User: The target is a C1q domain-containing protein from an unclassified Picosynechococcus: MLRGLIKPDGTIYSGSGFTSRKISTGLYEITFSTRFADHPAVIATQDFPNTVNSSGGDTRDNAVVVDISQRKCRIKCGGGSGSASDRYFSFLAIGLR

The starting design is a 63-residue minibinder: SWMEEFKREVREAFEEMHREFGLSEEQIARMLEQLLEMMGFSPEEEREFKEFARELLRELFGH

Where does it sit?

Reply: Its first two helices cover the target's strands around a hydrophobic patch of I43, L92 and I94. Helix 1 also reaches target M1, R3 and S14, while helix 2 extends from target T45 to L96. The structures and binding outcomes here are all computed predictions, not measurements.

User: In helix 1, binder V10 only grazes target M1. Does V10->A reduce the binder's hold?

Reply: No, the predicted hold becomes firmer, and this variant becomes the working design. Alanine still grazes target M1, but binder F6 now meets that residue too, and binder A13 and F21 reach target R3. The smaller side chain may let the helix settle closer.

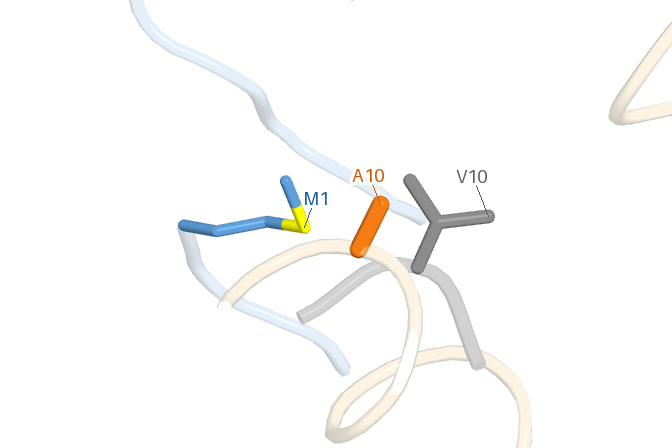
V10->A beside target M1, with the old side chain gray, the new one orange and target residues blue. The close-ups each come from a single predicted structure, whose polar contacts are dashed; the description keeps to bonds found in a majority of the models.

User: Binder M17, in helix 1, rests against target R3 and L92. Should M17->A go into affinity maturation?

Reply: No, it is predicted to undermine binding severely. The variant has no reliable placement on the target, perhaps because alanine leaves a hollow where methionine reaches the strands.

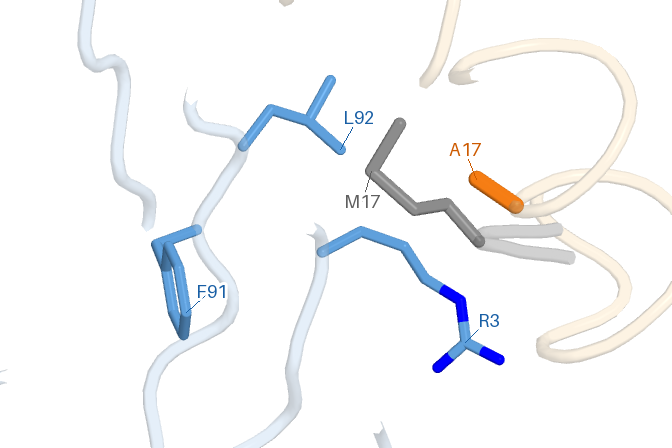
M17->A near target R3, F91 and L92.

User: Besides M17's contacts, binder loop residue L23 touches target T45 and S90, and L35 in helix 2 touches target I43 and I94. Does M17->L/L23->A/L35->I impair binding?

Reply: Yes, predicted binding is greatly impaired, so the edits are dropped. No convincing complex emerges. All three replacements are nonpolar, which suggests that length and branching matter too, though no single edit can be blamed.

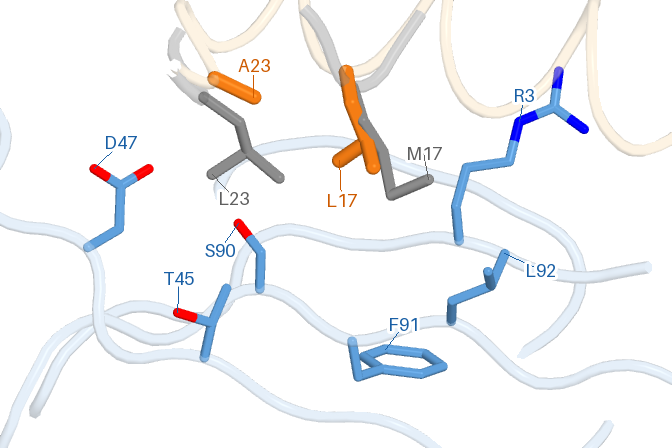
M17->L/L23->A, laid onto the earlier design's pose, near target R3, T45, S90 and L92.

User: Binder M31, in helix 2, lies against target I43 and L92. Claim: M31->N and the working design bind about equally. True or false?

Reply: False; the variant is predicted to bind far worse and is discarded. Its placement is uncertain, but a short, polar amide probably suits these hydrophobic neighbours poorly.

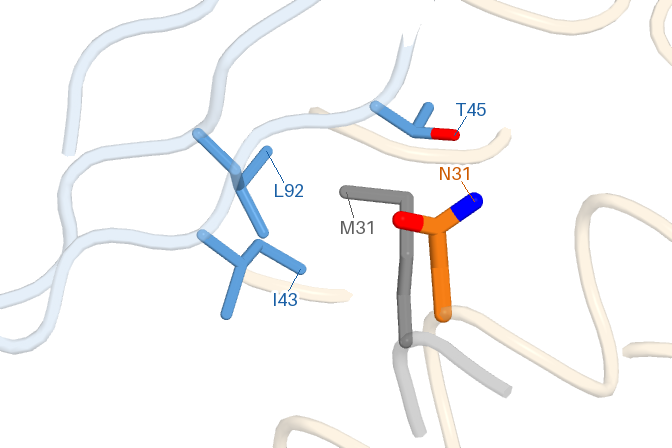
M31->N near target I43, T45 and L92.

User: Binder E45, in helix 3, forms a salt bridge with target R97. What happens with E45->Q?

Reply: Modelled binding gets weaker, so E45 stays. There is no dependable structure to inspect, but removing the negative charge plausibly costs the attraction to that arginine.

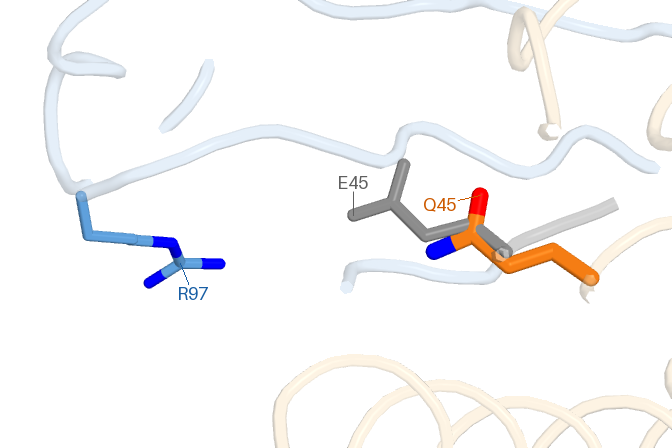
E45->Q beside target R97.

User: Binder M31 touches target I43 and L92. In a binder loop, G40's backbone hydrogen-bonds to target R97, which binder F41 brushes. Is M31->W/G40->D/F41->A likely to hurt the interaction?

Reply: Yes, it is expected to hurt badly, and the working design stands. The variant finds no clear binding position. Tryptophan might crowd the strands, or losing glycine might strain the loop; this trial cannot separate the causes.

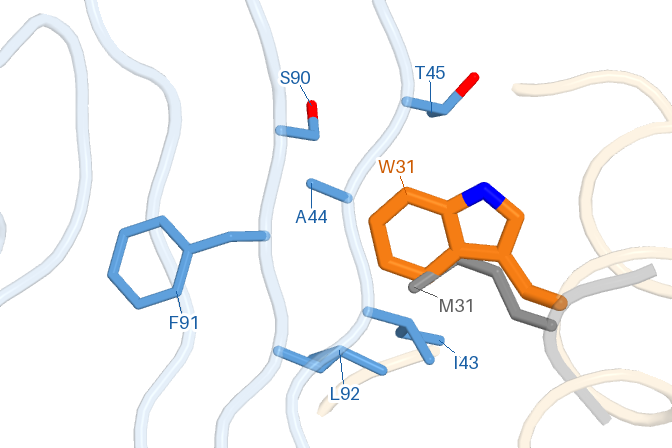
M31->W near target I43, T45 and L92.

User: Binder F21, at the end of helix 1, contacts target R3, G4, L5 and S14. Does F21->W loosen the hold?

Reply: No, the computed hold is firmer, and W21 is carried forward. It keeps those contacts, reaches target S90 and hydrogen-bonds to target S14. The larger ring, with an NH that phenylalanine lacks, seems to suit this partly polar spot.

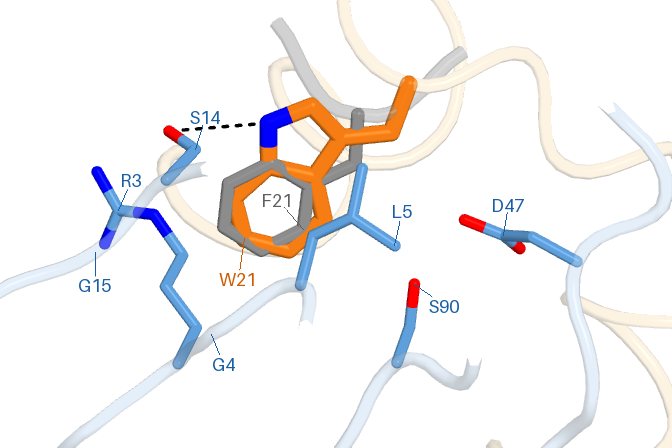
F21->W among target R3, G4, L5, S14 and S90.

User: Binder W21 makes those contacts, E16 in helix 1 has a salt bridge to target R3, and M38 in helix 2 meets target A41 and I43. Should E16->F/W21->F/M38->Q go into affinity maturation?

Reply: No, it seems to undermine predicted binding sharply. Binder F16 touches target R3 without the salt bridge, and binder F21 keeps only target L5. Binder Q38 touches target A41 and hydrogen-bonds to target V42's backbone, but leaves target I43. Binder Q27 and M31 also lose their links to target T45 and L92, respectively. These scattered losses probably outweigh the new bond.

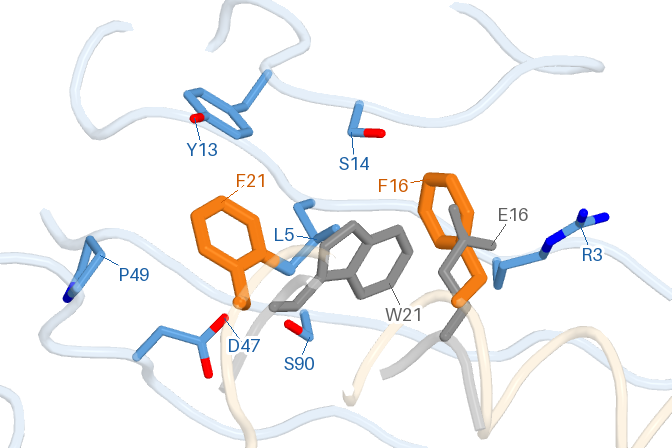
E16->F/W21->F near target R3, L5, S14 and S90.

User: In helix 1, binder A13 leans on target R3, the salt-bridge partner of binder E16. Does A13->G/E16->L impair binding?

Reply: Yes, modelled binding is heavily impaired, so the pair is set aside. No trustworthy pose results. In this sequence, glycine's flexibility may loosen the helix just as the charge pairing disappears.

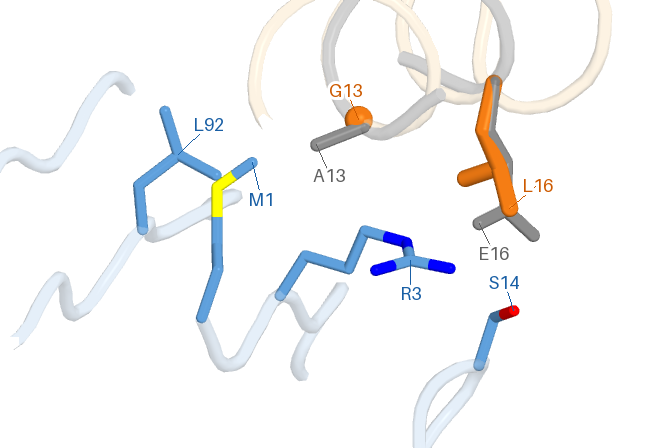
A13->G/E16->L near target M1, R3, S14 and L92.

User: Early in helix 1, binder E5 has no lasting target contact, while F6 touches target M1 and I94. Claim: E5->R/F6->L binds about as well as the working design. True or false?

Reply: False; it is predicted to bind better, and both edits are kept. Binder R5 has no steady partner, L6 retains only target I94, and binder G40 loses its bond to target R97. The contacts do not explain the gain.

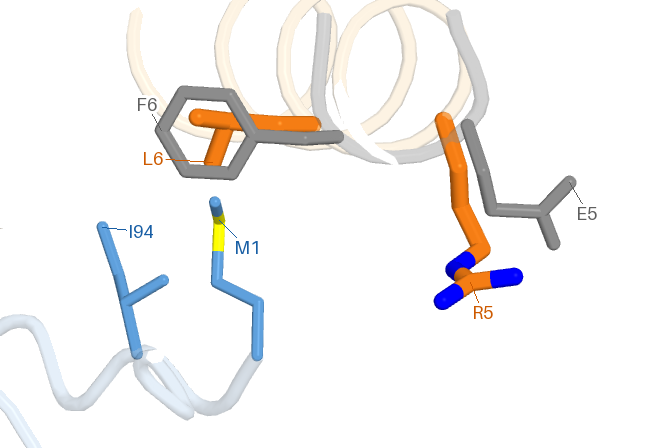
E5->R/F6->L near target M1 and I94.

User: In the binder's loops, G22 grazes target V52, L23 contacts target T45, D47 and S90, and F41 brushes target R97. What happens with G22->N/L23->K/F41->L?

Reply: Computed binding gets much weaker, and none is adopted. Binder N22 meets target V52, K23 forms a salt bridge with target D47 and a hydrogen bond with target S90, and L41 has no steady contact. Packing shifts elsewhere, and binder Q27 loses its bond to target T45. The new polar pairings may not repay the cost of stripping water from lysine.

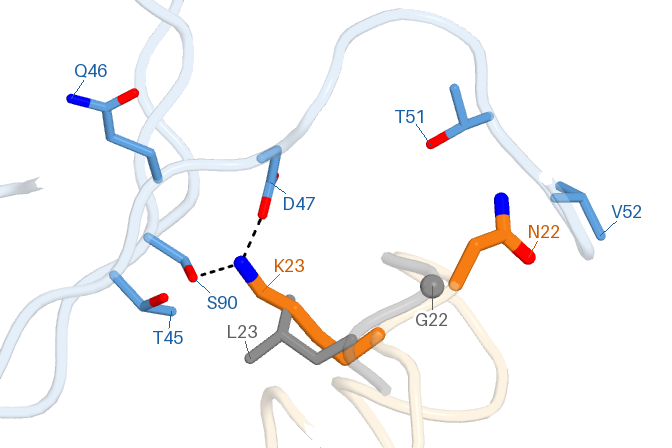
G22->N/L23->K near target T45, D47, V52 and S90.

User: Along helix 1, binder W2 lies against target L96 and R97, A13 against target R3, and F14 against target L92. Is W2->M/A13->G/F14->L likely to hurt?

Reply: No, it is expected to help, and all three join the working design. Binder M2 grazes target L96, G13 grazes target M1, R3 and L92, and L14 keeps target L92. Binder R5 now reaches target L96 and R97, and binder E9 hydrogen-bonds to target M1's backbone. Smaller side chains may reseat the helix, offsetting the loss of binder E45's salt bridge and M39's contact with target I94.

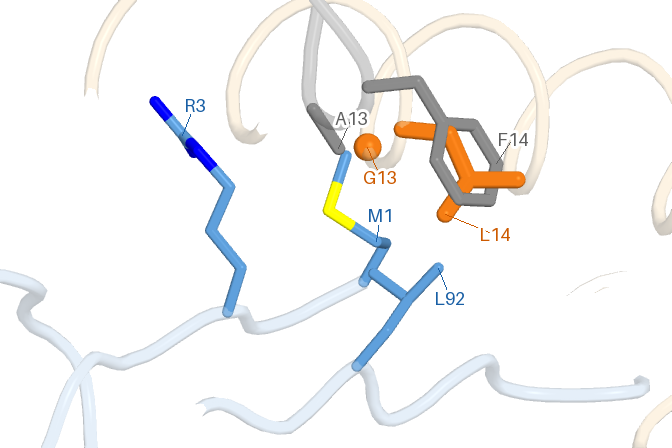
A13->G/F14->L near target M1, R3 and L92.

User: Besides that backbone bond, binder E9 touches target M1 and I94, while E16 rests against target R3 and pairs with its charge. Does E9->Q/E16->L reduce the hold?

Reply: No, the predicted hold becomes firmer, so both stay. Binder Q9 keeps the packing and hydrogen-bonds to target G95's backbone instead, while L16 lies along target R3. The new bond may help, and leucine may suit arginine's nonpolar stem. The binder now carries G13 and L16, which fare badly together in the earlier trial, so their effect appears to depend on the surrounding sequence.

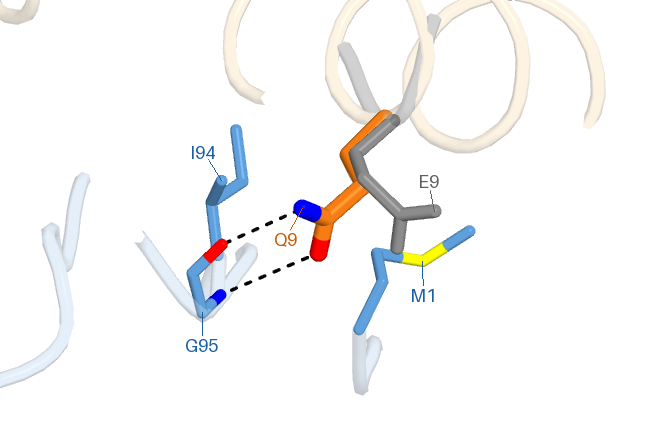
E9->Q near target M1, I94 and G95.

User: Binder R5 touches target R97, and binder L35 touches target I43 and I94. Should R5->L/L35->W go into affinity maturation?

Reply: No, it is predicted to undermine binding greatly. Binder L5 meets target L96, and W35 adds target A41 and L92. However, binder Q9 loses its bond to target G95, and binder M39 leaves target L96. The bulky ring may prop neighbouring parts of the interface apart.

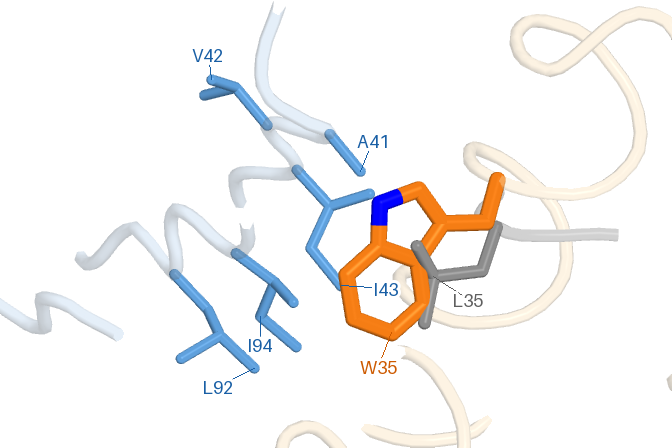
L35->W near target A41, I43, L92 and I94.

User: Binder G13 lightly touches target M1, R3 and L92. Does G13->A impair binding?

Reply: Yes, computed binding is severely impaired, so glycine remains. The variant has no reliable pose. Since earlier working designs accommodate alanine, the helix may now sit too close to the target for even a methyl group.

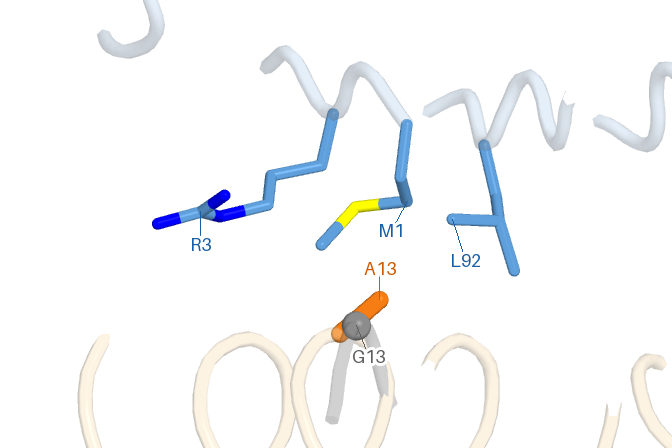
G13->A near target M1, R3 and L92.

User: Binder M2 contacts target L96. In helix 2, R30 has no steady partner, while Q34 touches target I43 and hydrogen-bonds to target A44's backbone. Claim: M2->K/R30->K/Q34->M and the working design bind about equally. True or false?

Reply: False; the variant is predicted to bind worse and is not kept. Binder K2 retains target L96, and K30 skims target N62. Binder M34 keeps target I43 but lacks the hydrogen bond, and binder M31 loses contact with target A44. Losing the amide is a plausible cause, though it is not tested alone.

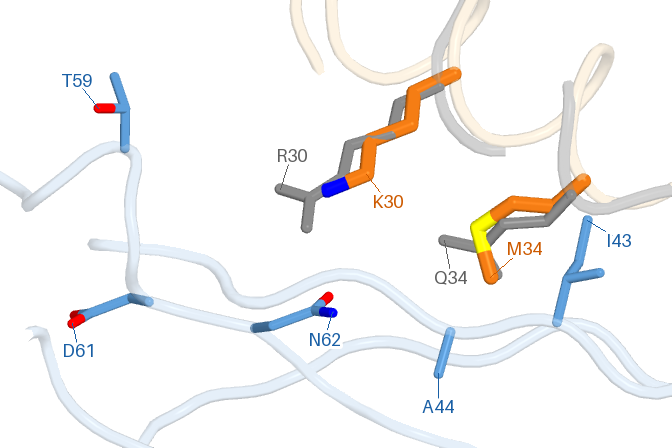
R30->K/Q34->M near target I43, A44 and N62.

User: Which design comes out best overall?

Reply: The one carrying W2->M/E5->R/F6->L/E9->Q/V10->A/A13->G/F14->L/E16->L/F21->W. It has a confidently modelled interface and is predicted to bind far better than the start.

Its sequence is: SMMERLKRQAREGLELMHREWGLSEEQIARMLEQLLEMMGFSPEEEREFKEFARELLRELFGH

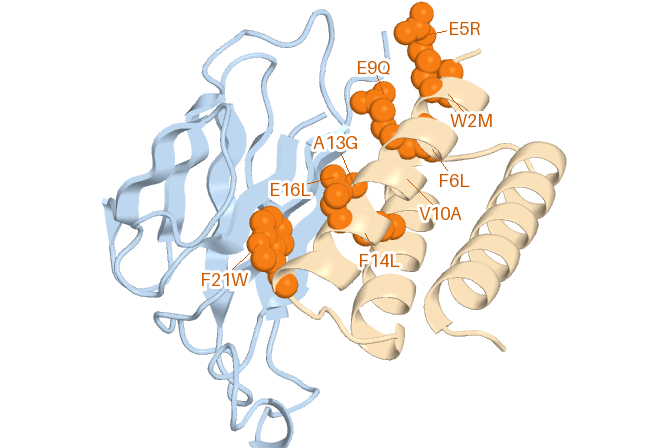
The whole final complex, with the target pale blue, the binder pale orange and side chains that differ from the start as orange spheres.

User: What does this target want from a binder?

Reply: The predictions favor medium-sized hydrophobic side chains over target I43, L92 and I94, supplied by binder L6, L14, M17, M31 and L35. Single edits support the two methionines most directly. They also favor tryptophan at binder position 21, beside target S14, and small residues on helix 1: alanine at 10 and, in the final sequence, glycine at 13.

Around that core, the favored design uses binder Q9, Q27 and Q34 to hydrogen-bond to the target's backbone, and meets target R3 with packing from binder L16 and a salt bridge from binder E20.

The predictions argue against shrinking binder M17 to alanine, putting a short polar residue at 31 or neutralizing E45. Less directly, from grouped edits, they disfavor tryptophan at 31 or 35, replacing L23 and giving up the amide at 34.